# Designing a minibinder for a fucose-specific lectin

The target is the fucose-specific lectin of Mycena sanguinolenta.

Target sequence: MAAVLSSTYLGAGAAGIQLDNGDTRIYYQDADGAIYQIGGMGSPVSGTKYSPGLKALLVPADKVRVNTPLAVTAWGGFNEIRLYYIDRNNQIHELCYGFAGNFVPGALDNMNYKAAPNSGLLYAFSTPQGGRVGFQSADAPGVITEAQILQGGSWSTAKLA

Starting binder sequence: MSKFKIKVTADNMDDEALEAHAAAIKKALEKYEEKKGEDITPEEAEKIVEELVKKMKTYLGMKGVKVEVEVE

Predicted structure:
Amino acid sequence: MAAVLSSTYLGAGAAGIQLDNGDTRIYYQDADGAIYQIGGMGSPVSGTKYSPGLKALLVPADKVRVNTPLAVTAWGGFNEIRLYYIDRNNQIHELCYGFAGNFVPGALDNMNYKAAPNSGLLYAFSTPQGGRVGFQSADAPGVITEAQILQGGSWSTAKLA
Amino acid sequence: MSKFKIKVTADNMDDEALEAHAAAIKKALEKYEEKKGEDITPEEAEKIVEELVKKMKTYLGMKGVKVEVEVE
């Protein structure tokens, strides 16, 4: 089996989400630094049967920070997926699935939200009503910053205690 | 099969991101036409684009979205 992950980059990021019916998506940074999706159908009992047709390159290596954290959320099953990562300039990025069958950038990318250098803190939640993305900001690294959006609205941030 | 030229503009997206959206819209129109088995009408293209613009505004956080579709 050929290596997919680099033995040189301990702490490579990944995020996964599974639906009740066993449908699974996993996002990871590979040995070259690119972000991939893999997916399939499975359960904890029978294991996941991964589909070659769900393997996709999402972000080329030259656009991603080494050892980026990854966060993923979805709603309506996998009708809508949001994937978050940190680029080489420590900017938080969003990829949106559910538009025309492809992942496309969302408006978060235009907000220029910056993570502290080397921060691994990244989480995300979403519902049909909106989304939240938590990170450790460069300008206030002692607290969690949460970017928030209502659907149809605009991104804004709040500091959590 | 029709040839589509798509331009997307928005107030809060950079050009590279808008090119990705344009490419995705083009694929959506091509997929619809392939499934239909005949050329898409202007009315059909307009309706599909209208629904995609609604998604851009509602779910992607995009503002001032305009989409131009040219069929060649």
């Amino acid at each position: 089996m050929a290596a997919v992950l680099s033995s040189t980059y301990l702490g490579a990021g990944a995020a996964g989400i599974q639906l009740d019916n066993g449908d699974t998506r996993i996002y990871y940074q590979d040995a070259d630094g690119a972000i991939y999706q893999i997916g399939g159908m499975g359960s904890p009992v029978s294991g996941t049967k991964y589909s070659p047709g769900l393997k996709a390159l999402l972000v080329p290596a030259d656009k991603v920070r080494v050892n980026t954290p990854l966060a993923v959320t979805a709603w309506g099953g996998f009708n809508e997926i949001r994937l978050y990562y940190i680029d080489r300039n420590n900017q938080i990025h969003e990829l949106c699935y559910g538009f025309a069958g492809n992942f496309v950038p969302g408006a978060l990318d235009n907000m220029n939200y910056k993570a502290a250098p080397n921060s691994g803190l990244l989480y995300a939640f979403s519902t049909p009503q909106g989304g939240r993305v938590g990170f450790q900001s460069a300008d206030a690294p002692g607290v969690i910053t949460e970017a928030q959006i209502l659907q149809g609205g605009s991104w804004s941030t709040a500091k959590l205690a | 099969m029709s040839k589509f030229k798509i331009k997307v503009t928005a107030d809060n997206m950079d050009d590279e991101a808008l090119e990705a959206h344009a490419a995705a819209i083009k694929k959506a129109l091509e997929k619809y036409e392939e499934k239909k088995g005949e050329d898409i009408t202007p009315e059909e293209a307009e309706k599909i684009v209208e629904e995609l613009v609604k998604k851009m505004k509602t779910y992607l956080g995009m503002k001032g979205v305009k989409v131009e579709v040219e069929v060649e």

All structures and outcomes here are computed predictions, untested by experiment.

## The binder's helices and loops

What does tyrosine in place of Leu60, in the binder's helix 2, do?

Prediction: A gain, and this design becomes the parent on which the next trial is built. Leucine lies against the target's Cys96 and Phe99. Tyrosine keeps both, reaches Arg82 and Val104, and hydrogen bonds to the Gly98 backbone. A broad ring with a polar tip seems to suit this mixed surface.

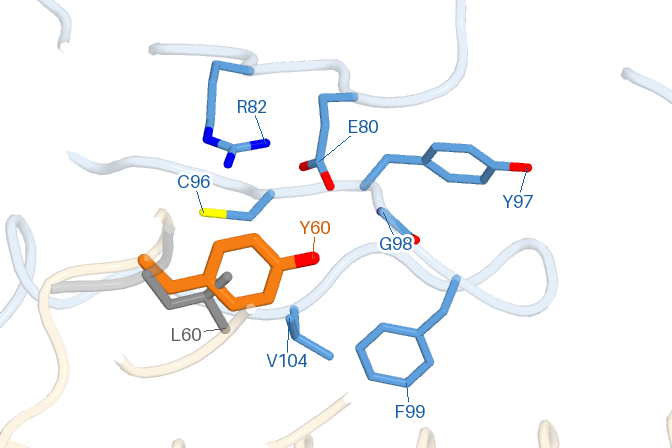
Tyrosine in place of Leu60 near Arg82, Cys96, Phe99 and Val104, with the old side chain gray, the new one orange and target residues blue. Throughout, dashed lines are the polar contacts of just the one model drawn; the text follows the consensus of the predictions, so the two can differ.

How does isoleucine in place of Ala17, in helix 1, fare?

Prediction: A large loss, so alanine stays. Either side chain rests on the target's Pro105, but with isoleucine the binder's Ala20 loses that contact. The branched chain may prop the helix away.

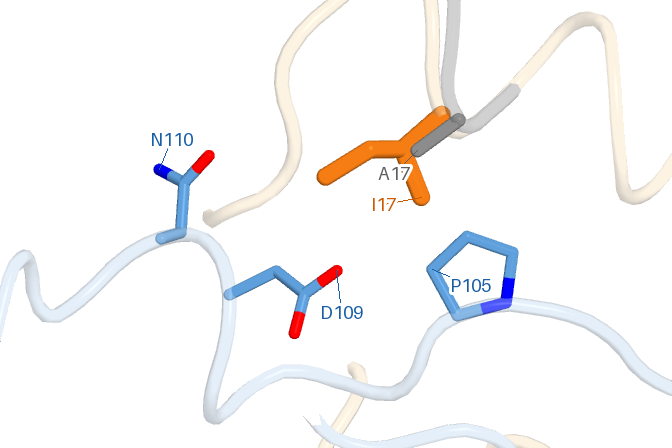
Isoleucine in place of Ala17, near the target's Pro105.

What about tryptophan in place of loop residue Met13, with methionine in place of Lys31 in helix 1?

Prediction: The pair brings a loss and is dropped. Tryptophan adds the target's Pro105 and Asn110 to the old Gly106 and Ala107 contacts, and Met31 settles on Ala100, which lysine only grazes. However, the binder's Thr58 and Tyr59 leave the target's Gln151 and Pro128, respectively. Neither substitution can be blamed alone.

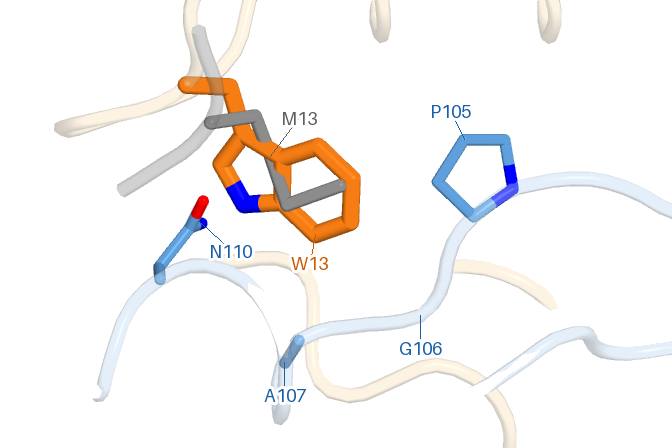
Tryptophan in place of Met13, by the target's Pro105, Gly106, Ala107 and Asn110.

What follows from valine in place of Leu52 in helix 2, with histidine in place of the binder's Lys63, a loop residue?

Prediction: No real change, and the parent stands. Valine meets the target's Phe99 as leucine does. Histidine keeps lysine's hydrogen bond to the target's Gly153 and trades the one to Gly152 for Ser154, apparently an even exchange.

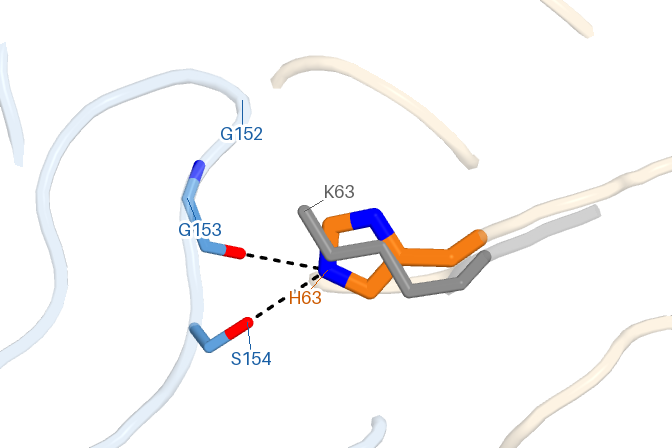
Histidine in place of the binder's Lys63, beside the target's Gly152, Gly153 and Ser154.

And leucine in place of the binder's Met13?

Prediction: This is a loss, so methionine remains. Leucine only brushes the target's Gly106 and Ala107, and the binder's Asn12 loses its backbone hydrogen bond to Asn110. Methionine's flexible, unbranched chain may fit this loop more easily.

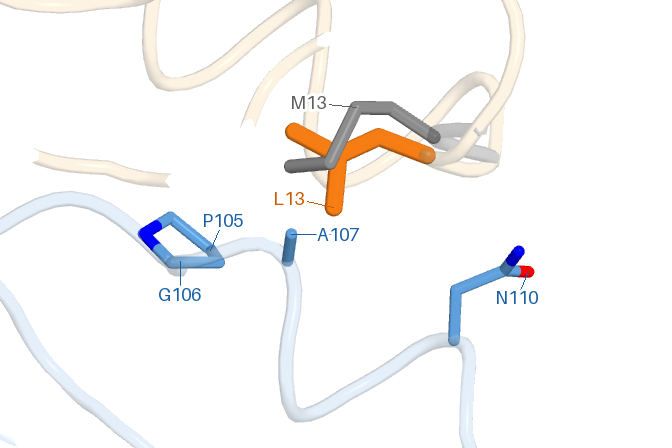
Leucine in place of Met13, near the target's Gly106 and Ala107.

## Helix 1 and the target's Phe99 to Pro105

What happens with valine in place of the binder's Ala24?

Prediction: A loss, and it is not kept. Valine retains the target's Asn102 but swaps Phe99 for Val104, while the binder's Ile25 leaves Phe99 and Lys27 leaves Asn102. In this parent, the added bulk appears to shift the helix.

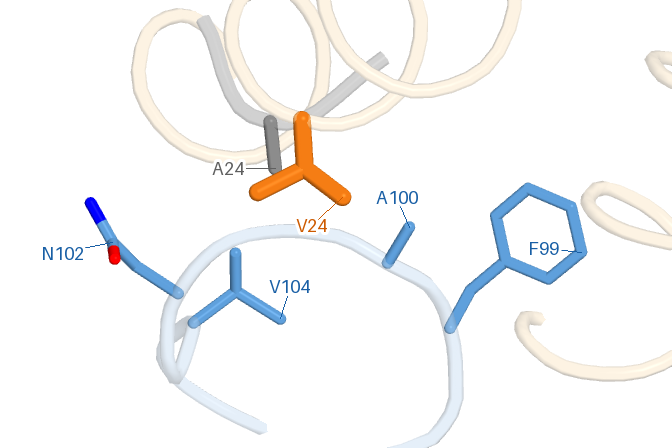
Valine in place of Ala24, among the target's Phe99, Asn102 and Val104.

How does arginine in place of the binder's His21 do?

Prediction: The loss is large, and histidine stays. Arginine keeps the contact with the target's Val104 and the hydrogen bond to the Pro105 backbone, even adding Phe99. The binder's Lys27 leaves Asn102, and Tyr60 changes hydrogen-bond partners. These shifts hardly explain such a drop, though a charge may be unwelcome on this nonpolar patch.

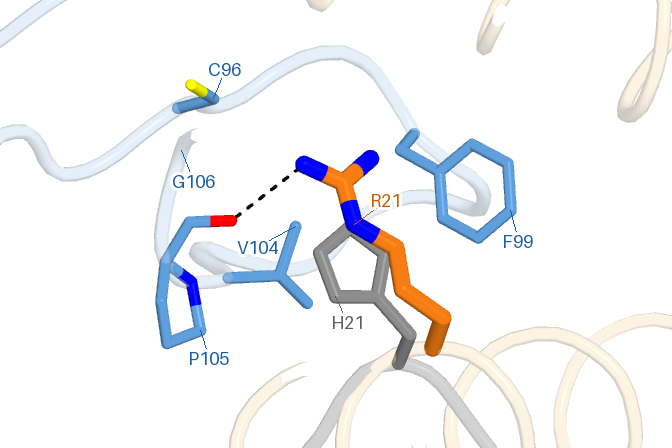
Arginine in place of His21, with the target's Phe99, Val104 and Pro105.

And tyrosine in place of the same His21?

Prediction: A gain, which makes this the parent. Tyrosine preserves the hydrogen bond and spreads over the target's Phe99, Val104 and Pro105, while the binder's Tyr60 bonds to Glu80 and the Phe99 backbone. An uncharged ring probably suits the patch, outweighing contacts lost by the binder's Asn12, Met13 and Glu16.

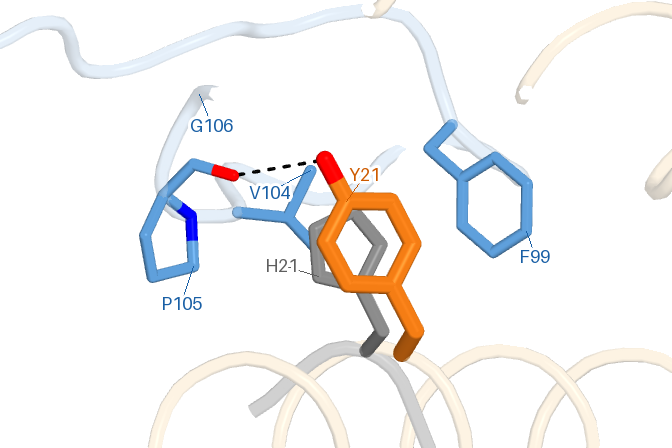
Tyrosine in place of His21, with the target's Phe99, Val104 and Pro105.

What does isoleucine in place of the binder's Ala20 bring?

Prediction: The result is level, so alanine remains. Isoleucine adds the target's Val104 to alanine's Pro105 contact. There seems to be room here, but no reward for filling it.

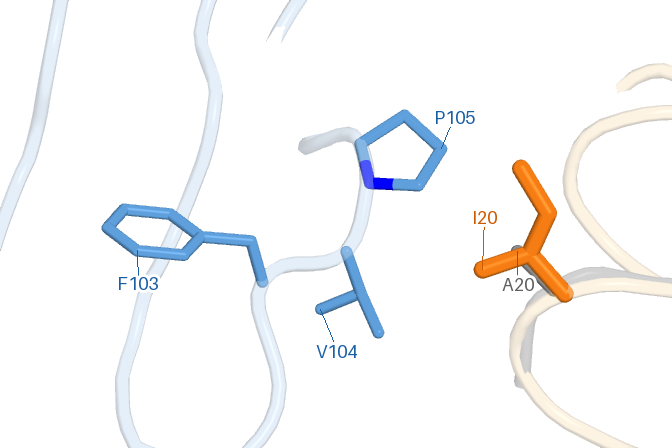
Isoleucine in place of Ala20, near the target's Val104 and Pro105.

## The nonpolar patch and its rim

What comes of phenylalanine in place of Leu52 and valine in place of Met56, both in helix 2?

Prediction: A large loss rules out the pair. Phenylalanine still meets the target's Phe99, but valine lacks methionine's reach, and the binder's Tyr21 and Ala24 also lose that ring. Uncovering Phe99 is a plausible cause, though the two substitutions are not separated.

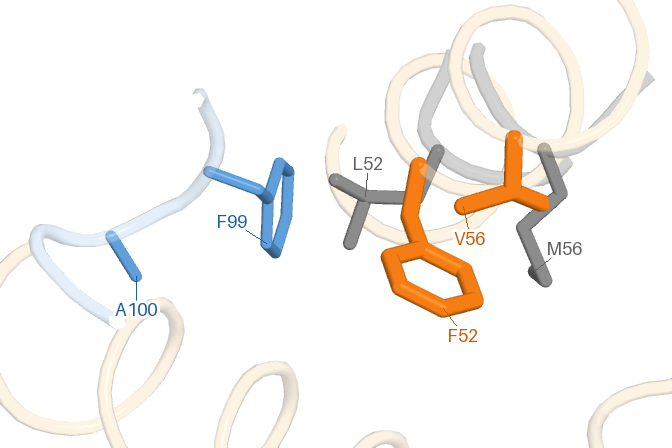
Phenylalanine in place of Leu52 and valine in place of Met56, near the target's Phe99 and Ala100.

What about glutamine in place of the binder's Tyr21, with histidine in place of its Tyr60?

Prediction: Together they give a loss, and both tyrosines stay. Glutamine keeps the backbone hydrogen bond but no longer covers the target's Phe99 and Pro105. Histidine holds Cys96 and Phe99 while giving up Glu80, Arg82 and Val104. Both smaller side chains seem to leave useful surface bare.

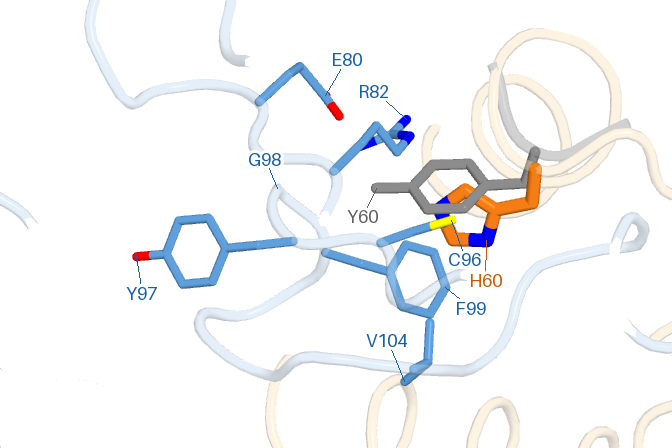
Histidine in place of Tyr60, near the target's Glu80, Arg82, Cys96 and Phe99.

How does isoleucine in place of the binder's Ala20 fare with tyrosine in place of loop residue Met62?

Prediction: They make little difference and are set aside. Isoleucine again reaches the target's Val104. Whereas methionine has no steady contact, tyrosine lies on Gly106 and Ala107 and hydrogen bonds to the Pro105 and Gly106 backbone. Perhaps offsetting this, the binder's Met13 leaves Ala107 and Ala17 leaves Pro105.

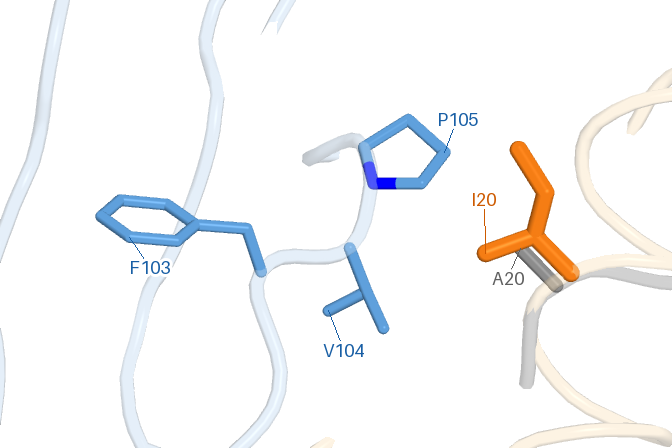
Isoleucine in place of Ala20, beside the target's Val104 and Pro105.

What does valine in place of the binder's Ala24 do now that Tyr21 is present?

Prediction: It is neutral this time, and not adopted. Valine keeps alanine's contacts with the target's Phe99 and Asn102. Its effect apparently depends on the neighboring residue one helical turn away.

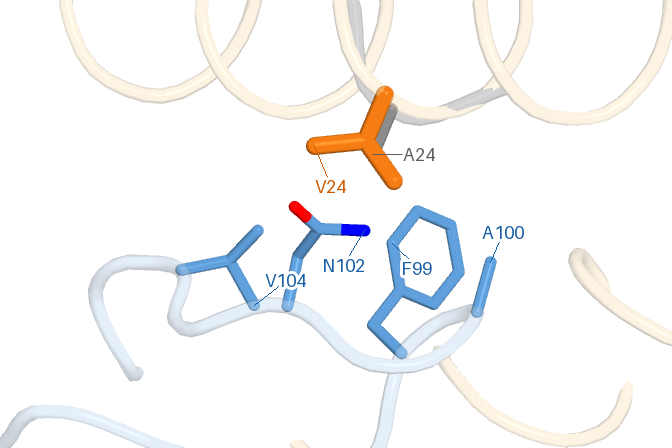
Valine in place of Ala24, by the target's Phe99 and Asn102.

## Helix 2 and the edges of the interface

What follows from asparagine in place of the binder's Tyr59?

Prediction: Essentially no change, so the parent stays. The ring's contacts with the target's Trp75 and Gln151 vanish, but the backbone hydrogen bond to Arg82 survives. The ring itself seems dispensable.

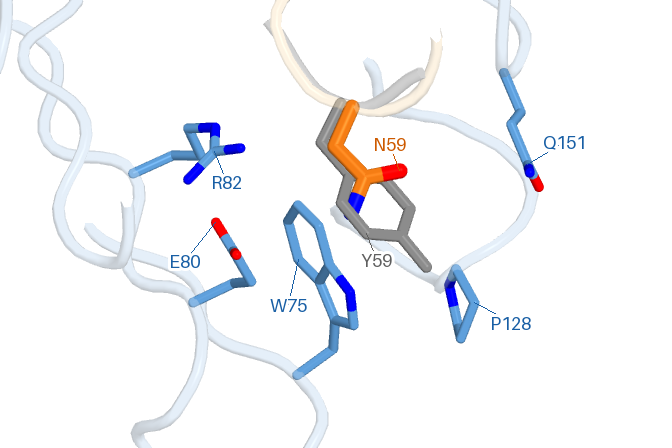
Asparagine in place of Tyr59, near the target's Trp75, Arg82 and Gln151.

And asparagine in place of the binder's Lys54?

Prediction: Neither a gain nor a loss, and lysine remains. This position has no steady contact with the target in either form, which probably explains the indifference.

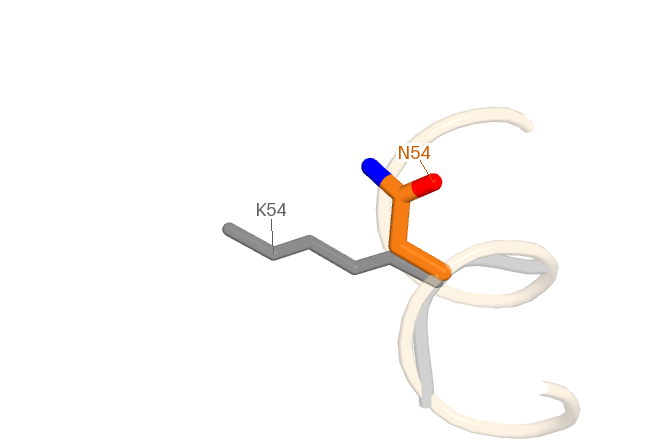
Asparagine in place of Lys54, with no target residue close enough to draw.

What happens with phenylalanine in place of the binder's Tyr60 and tryptophan in place of its Lys63?

Prediction: A loss, so neither is kept. Phenylalanine retains most of the ring contacts but, lacking a hydroxyl, drops the hydrogen bonds to the target's Glu80 and Phe99 backbone. Tryptophan touches Ser154 but forfeits lysine's bonds to Gly152 and Gly153. Either set of missing bonds could be responsible.

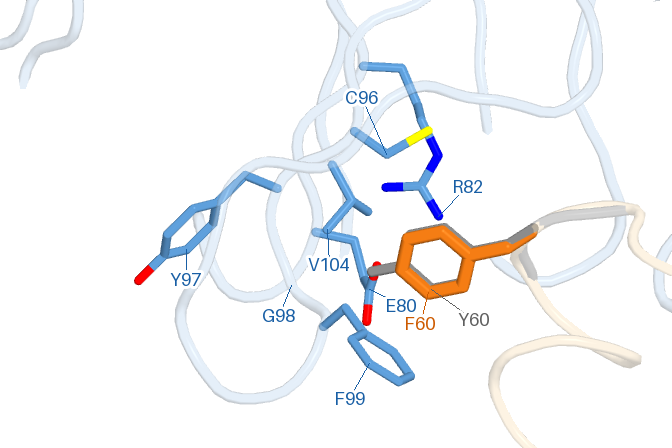
Phenylalanine in place of Tyr60, near the target's Glu80, Arg82 and Phe99.

How about tryptophan in place of the binder's Lys57?

Prediction: The design holds level, and the parent is unchanged. Both side chains merely skim the target's Gly152, so the large ring seems to find little to cover.

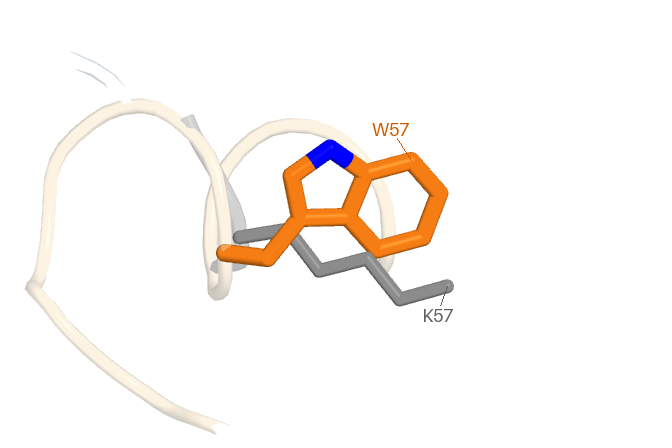
Tryptophan in place of Lys57, with no target residue near enough to show.

What do tyrosine in place of Asn12 and lysine in place of Asp14, both in a binder loop, do?

Prediction: They bring a large loss and are discarded. Both original residues only graze the target's Asn110. Lysine does the same, Tyr12 gains a backbone hydrogen bond to it, and the binder's Tyr60 loosens against Glu80. The contacts do not account for a loss this size.

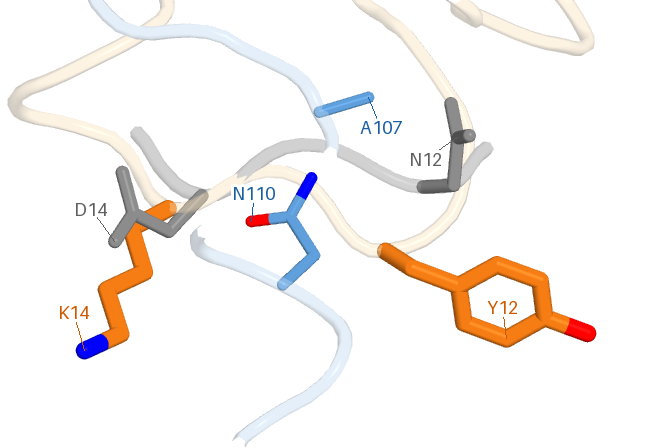
Tyrosine in place of Asn12 and lysine in place of Asp14, near the target's Ala107 and Asn110.

What comes of valine in place of the binder's Ala24, with tyrosine in place of its Met62?

Prediction: A gain, and both are carried forward. Valine keeps the target's Phe99 and Asn102, while tyrosine adds its hydrogen bonds and ring contacts along Pro105 to Ala107. The binder's Asn12 engages Asn110, and its Glu16 regains a salt bridge with the target's Lys63. Valine alone and Tyr62 with Ile20 are each neutral, so the benefit may depend on the combination.

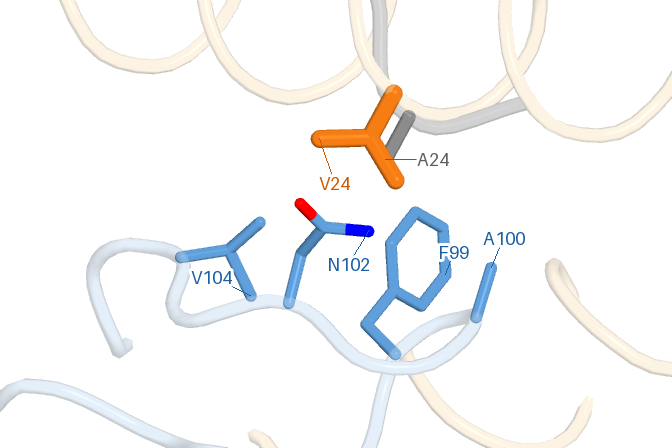
Valine in place of Ala24, next to the target's Phe99 and Asn102.

## The interface as a whole

The best design carries Tyr21, Val24, Tyr60 and Tyr62. It shows a large predicted gain over the start, and its interface is modelled with confidence.

Final binder sequence: MSKFKIKVTADNMDDEALEAYAAVIKKALEKYEEKKGEDITPEEAEKIVEELVKKMKTYYGYKGVKVEVEVE

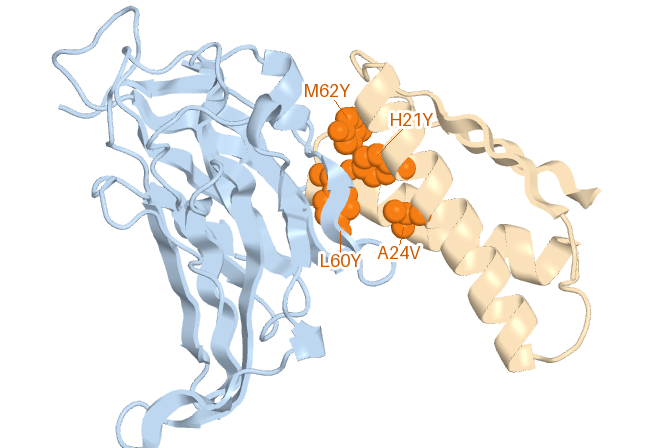
The final complex, with the target pale blue, the binder pale orange and the side chains that differ from the start as orange spheres.

The predictions favor a binder that covers the target's Phe99, Val104 and Pro105 with uncharged side chains and hydrogen bonds to the backbone nearby. Tyrosines at binder positions 21 and 60 do both, with Tyr60 also reaching the target's Glu80. The binder's Leu52 and Met56 help enclose Phe99, its Tyr62 is favored alongside Val24, and a hydrogen-bond donor at its position 63 suits the target's loop around Gly153. Binder positions 20, 54, 57 and 59 tolerate the substitutions tried.

The predictions disfavor bulk at the binder's Ala17, arginine at position 21 and leucine at position 13. They also warn against changes that uncover the target's Phe99 or strip hydrogen bonds from binder positions 60 and 63, and against replacing the binder's Asn12 and Asp14 together with tyrosine and lysine.